# Designing a minibinder for a Polynucleobacter Rap1a/Tai family immunity protein

Target sequence: MKYRLYILASSLYVMATAQAVAQEKIRVPSTQEVISTCKTPSSPESRSFCIGYVTAVYDSYMVSRKPKKVESLICMNQPASTRDEVIADLTKWSDKHPEYAMEPAAGNILRFFSERFPCKKSVKR

Starting binder sequence: SRVEELAQKVIDVYKQSLAETGSYRAAISAAIDTLREIFENSGLSKKEAIELIKLVQKRKDEVDAALQ

Here is the predicted structure of the unmutated complex.
Amino acid sequence: MKYRLYILASSLYVMATAQAVAQEKIRVPSTQEVISTCKTPSSPESRSFCIGYVTAVYDSYMVSRKPKKVESLICMNQPASTRDEVIADLTKWSDKHPEYAMEPAAGNILRFFSERFPCKKSVKR
Amino acid sequence: SRVEELAQKVIDVYKQSLAETGSYRAAISAAIDTLREIFENSGLSKKEAIELIKLVQKRKDEVDAALQ
Repeated sequence: MKYRLYILASSLYVMATAQAVAQEKIRVPSTQEVISTCKTPSSPESRSFCIGYVTAVYDSYMVSRKPKKVESLICMNQPASTRDEVIADLTKWSDKHPEYAMEPAAGNILRFFSERFPCKKSVKR
Repeated sequence: SRVEELAQKVIDVYKQSLAETGSYRAAISAAIDTLREIFENSGLSKKEAIELIKLVQKRKDEVDAALQ
């Protein structure tokens, strides 16, 4: 009886380790990948990843501009929009730009913010 | 159509990965990897690639809604 339990446990262990080995490379998330996590409401963990990623991109950009004279392209004076509304706008914007889907998410998130919250001297191309 | 068949391939990967792992993030990642392989190997025009992205987005939304 003990040997049957060992055999079953060994089989489960091997299957679990095989799945774990499949994940290992550092990848920059694509726009489509991040936006998909924003649009999956049945997964609170995916939604939290979306919010955290988008917020970190914005915050990192703003912090990197402050120590020098480089002007920001994003002007968020007094937000009239909630976080959920901004995320919804981002997903709608992304849907209008399928050509960006496989590009790095961080660049497109900043592009979206610069278009949604432009500064007076901002020039769009 | 070729674009519809390719989109269904991506969605089948998404659904299978979700069933096997129970993880939306893993399933999204697997679907994206499949899309990348398709773009590298299938010789799609830029127009076809854009249509594929749009169709995958639409069908993923439909799958997610049905799983609620």

All structures and binding outcomes here are computational predictions, and none has been measured.

## Variant 1

Q: What happens when the starting binder receives Y24H in helix 2 and Q57N in helix 3?

A: Predicted binding is much stronger, and this becomes the best design so far. H24 keeps tyrosine's hydrogen bond to target S42 and its packing against T40 and S43. N57 still hydrogen-bonds to target Q32, without glutamine's additional packing. Smaller polar side chains may fit these sites more neatly, but neither substitution can be credited alone.

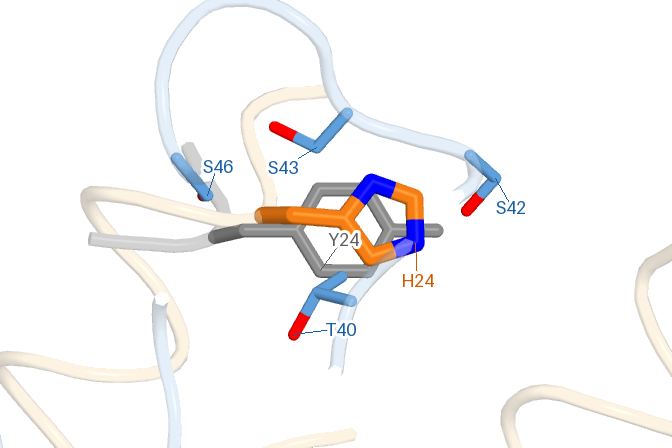
Y24H near target T40, S42, S43 and S46, with the old side chain gray, the new one orange and target residues blue. Here and below, any dashes link polar atoms that lie close in one sampled model; the text counts only contacts that most of the models share.

## Variant 2

Q: How does the binder fare with R25I, I28V, L35F and F39Y, all in helix 2?

A: The set is predicted to be very harmful and is dropped. No reliable binding arrangement emerges. Previously, R25 formed a salt bridge with target E33 and lay against T37 and F49, I28 met S36 and T37, and L35 and F39 covered M102. Isoleucine cannot form that salt bridge, though any of the four substitutions could be responsible.

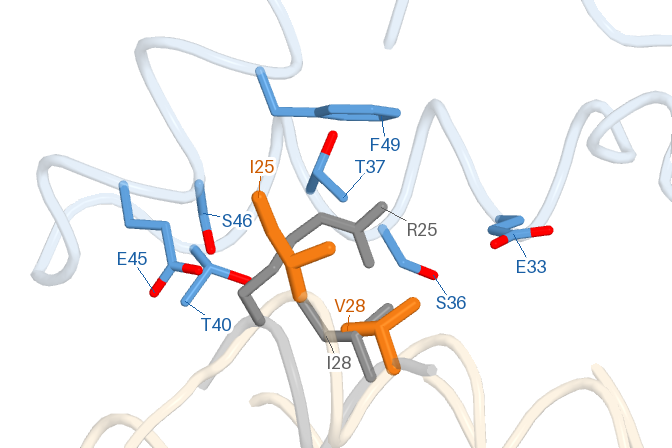
R25I and I28V beside target E33, S36, T37 and F49.

## Variant 3

Q: What do I28Y and F39M in helix 2 do alongside I50N and K60E in helix 3?

A: They are expected to hurt badly, leaving no dependable model of the complex, and are discarded. The original residues contacted target S36 and T37 (I28), M102 (F39), P98 and E99 (I50), and T40 (K60). Crowding by tyrosine or the reversal of lysine's charge could explain the result.

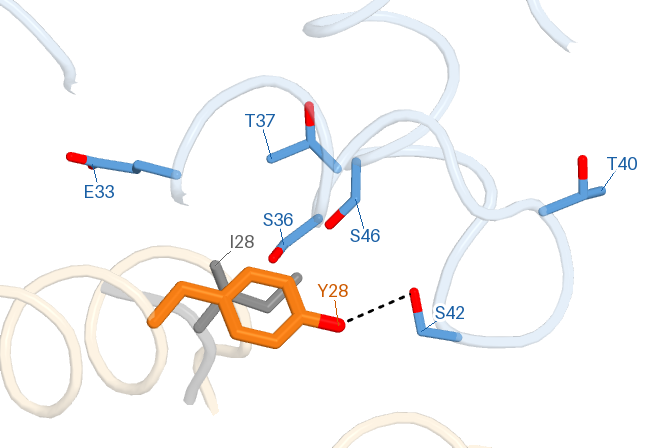
I28Y with target E33, S36, T37 and T40.

## Variant 4

Q: What if helix 2 takes R25L and I28V, and helix 3 takes V56H and D61Y?

A: The modelled interface deteriorates sharply, so none is kept. L25 lies against target T37, E45, S46 and F49 but gives up arginine's bonds to E33 and S46. V28 touches target E33 and S36, losing T37. Binder positions 56 and 61 make little contact before or after. Elsewhere, H24 loses its bond to target S42 and L35 leaves M102, suggesting a shifted fit.

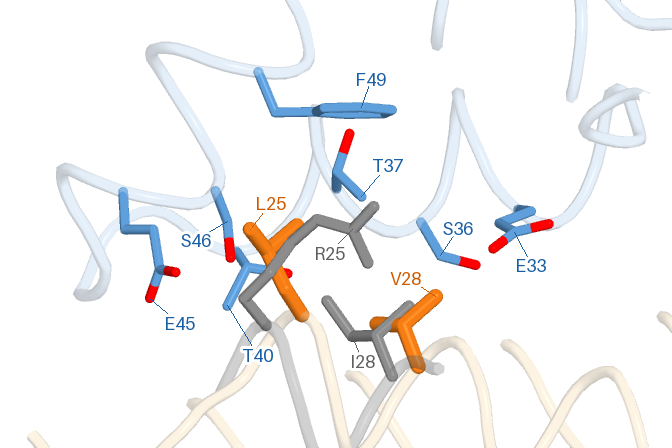
R25L and I28V near target E33, T37, S46 and F49.

## Variant 5

Q: What follows from I50A and D61E in helix 3?

A: Predicted binding is stronger, and both substitutions carry forward. A50 retains target P98 but lets go of E99, while E61 loses aspartate's faint contact with target K39. Binder K60 now rests on target S36 and hydrogen-bonds to its backbone. However, H24 and R25 lose their bonds to target S42, E33 and S46, so the contacts do not clearly explain the gain.

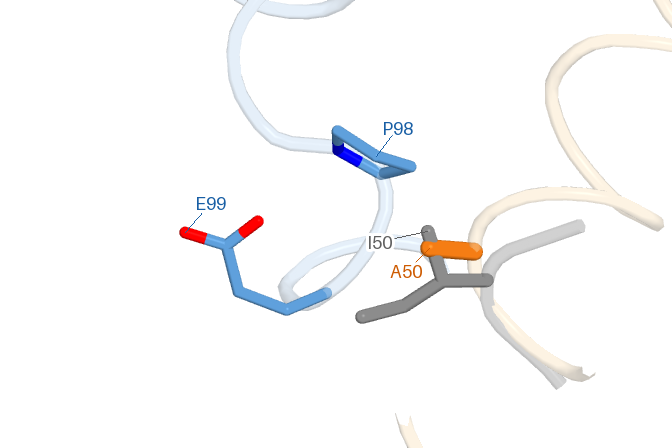
I50A next to target P98 and E99.

## Variant 6

Q: How do A50L and I53F in helix 3 affect the design?

A: The pair is predicted to be very harmful and is set aside. The binder cannot be placed with confidence. A50 had rested on target P98, and I53 on Q32, P98 and A101. Since position 50 has already accommodated isoleucine, the bulky ring at 53 is the likelier obstacle.

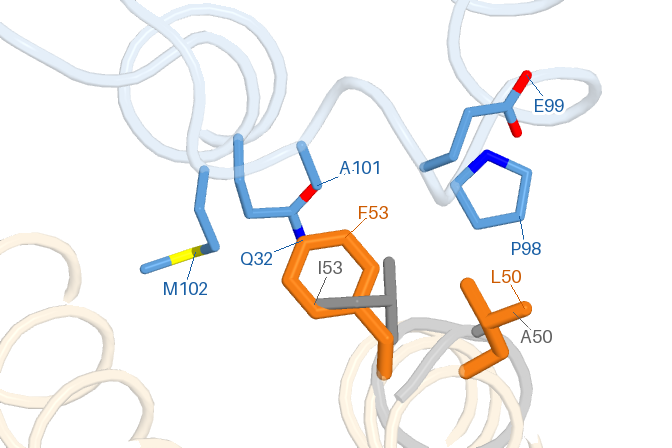
I53F and A50L with target Q32, P98, E99, A101 and M102.

## Variant 7

Q: What comes of I28L in helix 2 with N57E in helix 3?

A: Predicted binding is far weaker, with no trustworthy arrangement, and neither is retained. I28 had fitted against target E33, S36 and T37, while N57 hydrogen-bonded to Q32. Leucine matches isoleucine in size but branches farther from the backbone, which may spoil the fit. The new charge at 57 could also contribute.

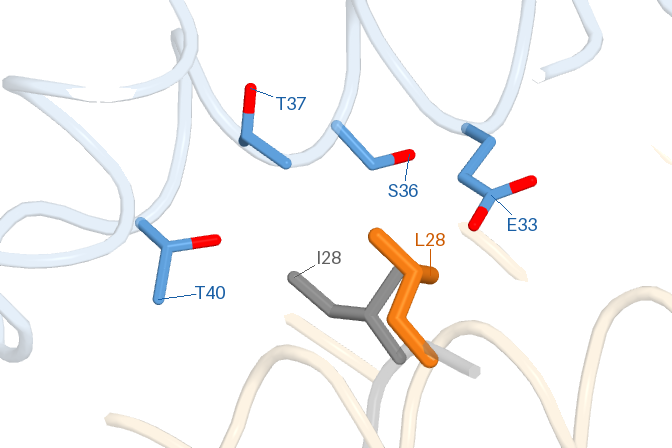
I28L beside target E33, S36, T37 and T40.

## Variant 8

Q: What about I28T in helix 2 and Q68T at the binder's C-terminus?

A: These are expected to hurt greatly and are not adopted. The smaller, more polar T28 only grazes target E33 and S36 and misses T37. Binder K60 also loses its bond to the target S36 backbone. Because Q68 merely brushed target P41 and S42, lost nonpolar packing at 28 is the probable cause.

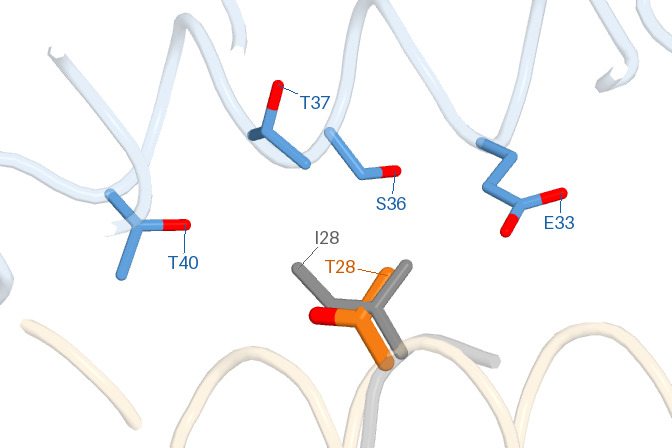
I28T facing target E33, S36, T37 and T40.

## Variant 9

Q: How does R25H in helix 2 combine with A50V in helix 3?

A: The modelled interface deteriorates, and the best design so far stands. H25 touches target F49 as arginine did, and V50 adds target E99 to alanine's contact with P98. These contacts offer no clear reason for the decline.

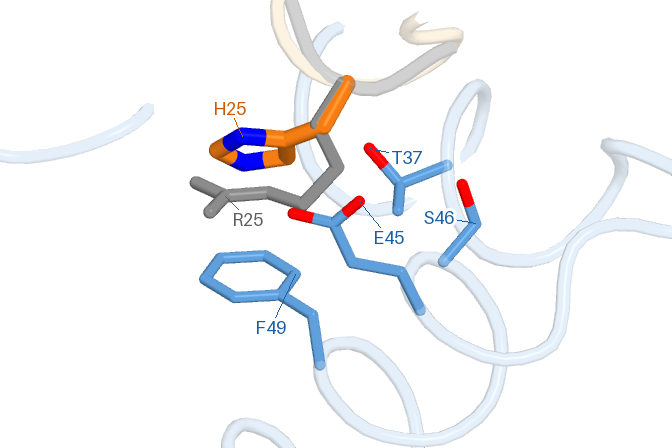
R25H near target T37, E45, S46 and F49.

## Variant 10

Q: What is the effect of R25S and I28M in helix 2?

A: They are predicted to be very harmful, yielding no convincing complex, and are dropped. Serine is probably too short to replace R25 against target F49. Flexible, unbranched methionine may also be a poor stand-in for I28 against target E33, S36 and T37.

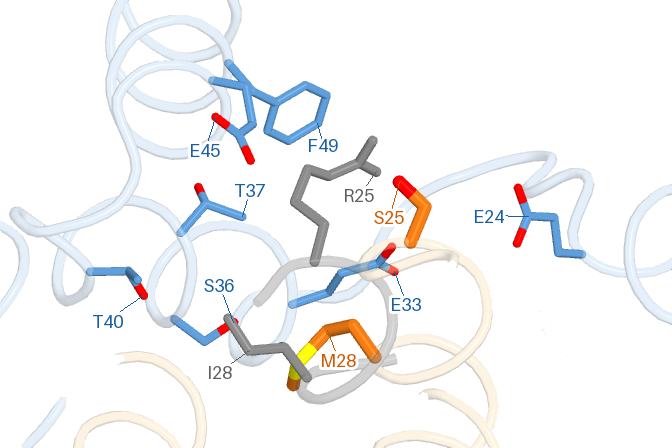
I28M and R25S with target E33, S36, T37 and F49.

## Variant 11

Q: And if R25S is paired with I28P?

A: Predicted binding is again far weaker, and the pair is discarded. The binder's placement is uncertain, with the same contacts at stake. Proline lacks the backbone NH that a helix uses for hydrogen bonding, so it may also distort helix 2.

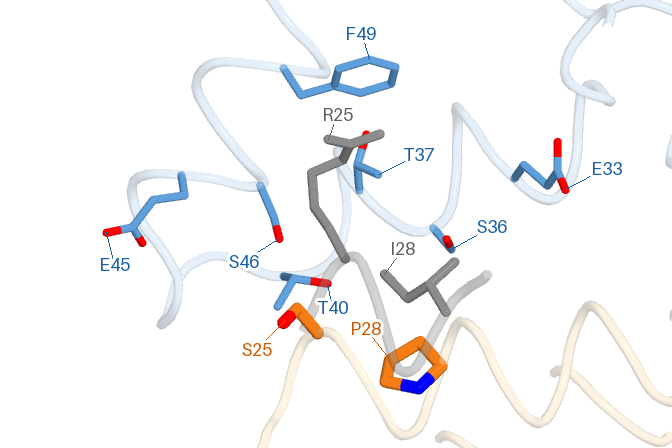
I28P and R25S with target E33, S36, T37 and F49.

## Variant 12

Q: What happens with H24Y in helix 2 and N57E in helix 3?

A: The substitutions are expected to hurt and are left behind. Y24 keeps histidine's contacts with target T40 and S43, and E57 still hydrogen-bonds to Q32. Binder S29 gains a bond to target E33, but I28 loses E33, K54 loses P98, and K60 loses its S36 backbone bond. This milder decline with N57E suggests that I28L contributed substantially in variant 7.

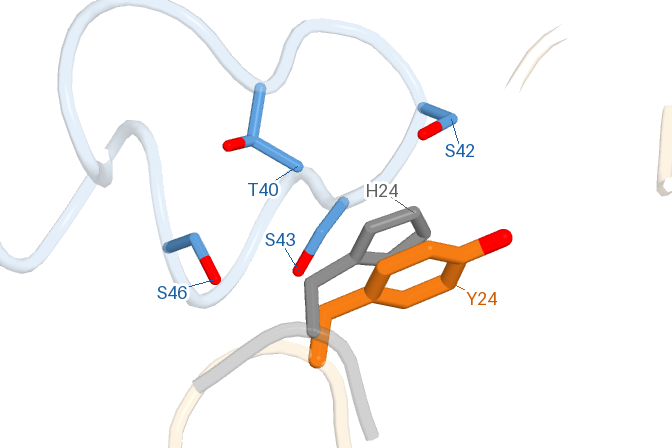
H24Y beside target T40, S42, S43 and S46.

## Variant 13

Q: What do R25M, S29R and I32V in helix 2 do together with I53V in helix 3?

A: The modelled interface improves, and all four enter the best design so far. M25 spreads across target T37, E45, S46 and F49, where arginine met only F49. R29 trades serine's hydrogen bond to target R27 for a salt bridge with E33, despite sitting near R27's positive charge. V32 keeps target Q32 and E33. V53 keeps target P98 and A101 but releases Q32, which binder L35 now touches. The broader packing and salt bridge plausibly help, though neither is tested separately.

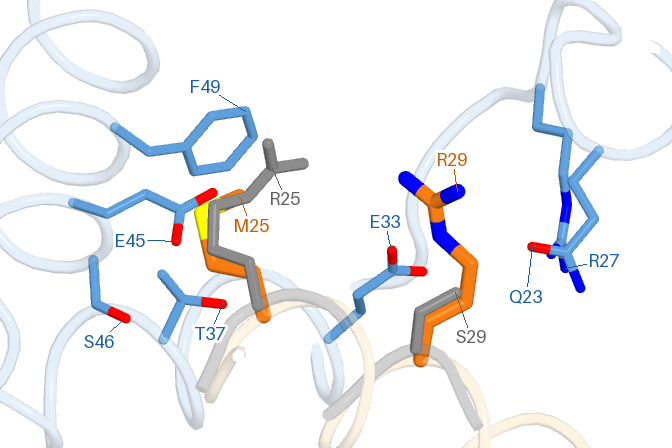
R25M and S29R near target R27, E33, T37 and F49.

## Variant 14

Q: How does the binder respond to I11L in helix 1 and the loop substitution S23D?

A: The pair is predicted to be harmless but brings no gain, so it is not kept. Position 11 makes no lasting target contact either way, and D23 loses only serine's glancing contact with target E45. Both sites seem peripheral.

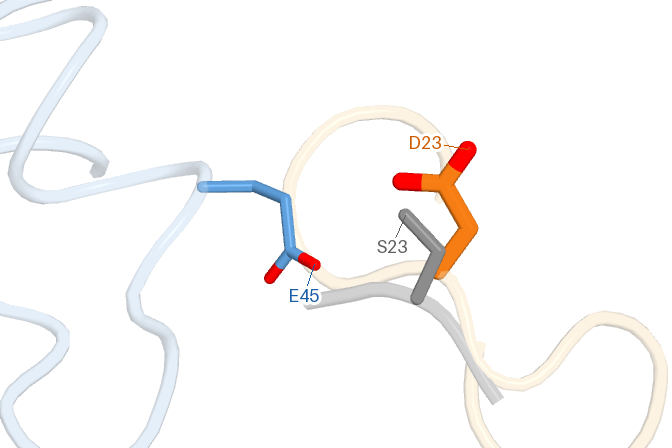
S23D with target E45.

## Variant 15

Q: What results from H24P and I28R in helix 2?

A: Predicted binding is much weaker, and both are dropped. P24 gives up target T40 and S43 and only skims S46. R28 hydrogen-bonds to target T37, T40 and S46 but no longer touches E33. Binder M25 loses target T37 and S46, and K60 loses its packing on S36. The new hydrogen bonds apparently cannot offset the disrupted packing.

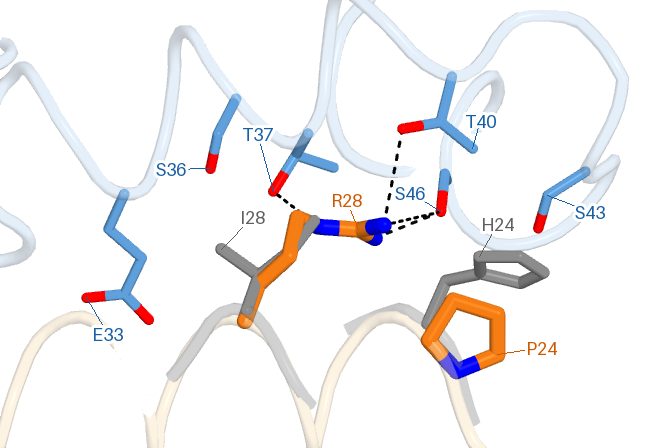
I28R and H24P near target T37, T40, S43 and S46.

## Variant 16

Q: What if R29M and F39I in helix 2 accompany K54I and D64K in helix 3?

A: The modelled interface deteriorates greatly, so the set is discarded. Uncharged M29 loses the salt bridge to target E33, and I39 scarcely reaches M102, which phenylalanine covered. I54 retains target P98, while K64 gains a hydrogen bond to the K39 backbone. The losses at 29 and 39 are the likeliest causes.

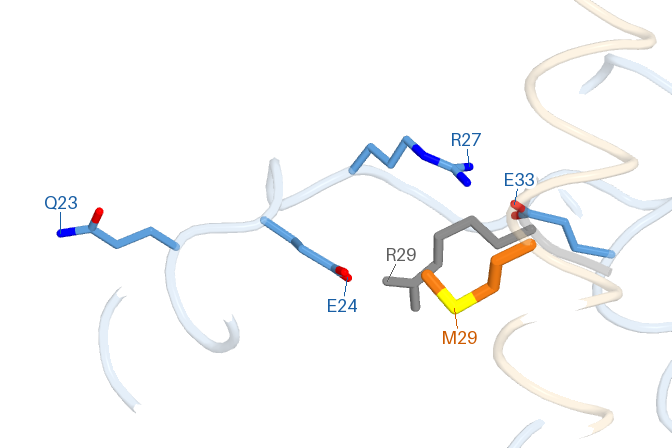
R29M beside target Q23, E24, R27 and E33.

## Variant 17

Q: How do L35N in helix 2 and A50Y in helix 3 fare?

A: Predicted binding is about the same, and neither is adopted. N35 keeps target M102 and replaces leucine's packing on Q32 with a hydrogen bond. Y50 extends from target P98 to E99. Binder R36 gains a bond to the target M102 backbone, and E61 a salt bridge with K39, yet these extra contacts bring no net benefit.

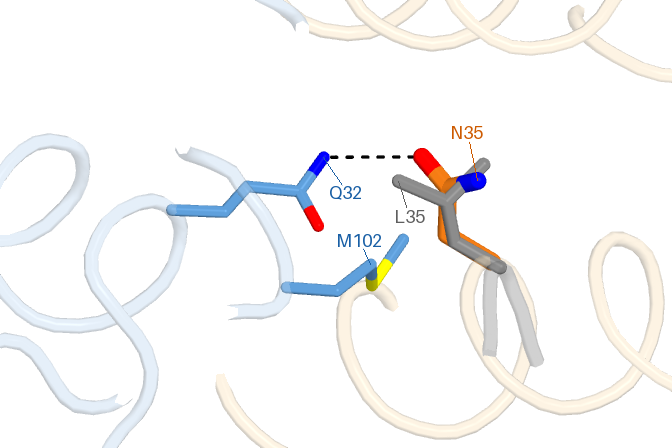
L35N with target Q32 and M102.

## The resulting design

Variant 13 is the best overall, with a confidently modelled interface and much stronger predicted binding than the start. It carries Y24H, R25M, S29R, I32V, I50A, I53V, Q57N and D61E.

Final binder sequence: SRVEELAQKVIDVYKQSLAETGSHMAAIRAAVDTLREIFENSGLSKKEAAELVKLVNKRKEEVDAALQ

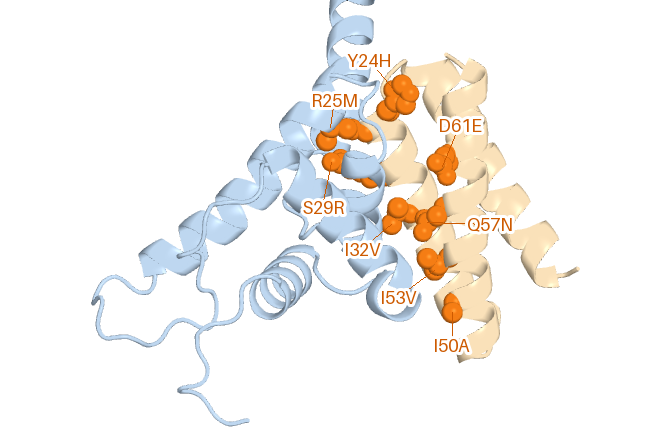
The final complex, with the target pale blue, the binder pale orange and side chains that differ from the start as orange spheres.

## What this target wants from a binder

The predictions favor isoleucine at binder position 28, against target E33, S36 and T37. Every variant replacing it fares far worse, although each also carries other substitutions. Along the same helix, they favor H24 beside target T40 and S43, a long nonpolar M25 reaching F49, and a compact V32 against Q32 and E33. Binder R29 and D33 supply opposite charges to target E33 and R27, while L35, R36 and F39 cover target M102.

On helix 3, the favored arrangement places small A50 and V53 against target P98, with K54 alongside. Polar N57 hydrogen-bonds to target Q32, and K60 to T40. Positions 35 and 50 appear to have some latitude, since asparagine and tyrosine are tolerated there together.

The predictions argue against reshaping position 28 and, less directly, against proline in helix 2, a bulky ring at 53, or giving up both R29 and F39. Added hydrogen bonds are not expected to help when they cost close packing.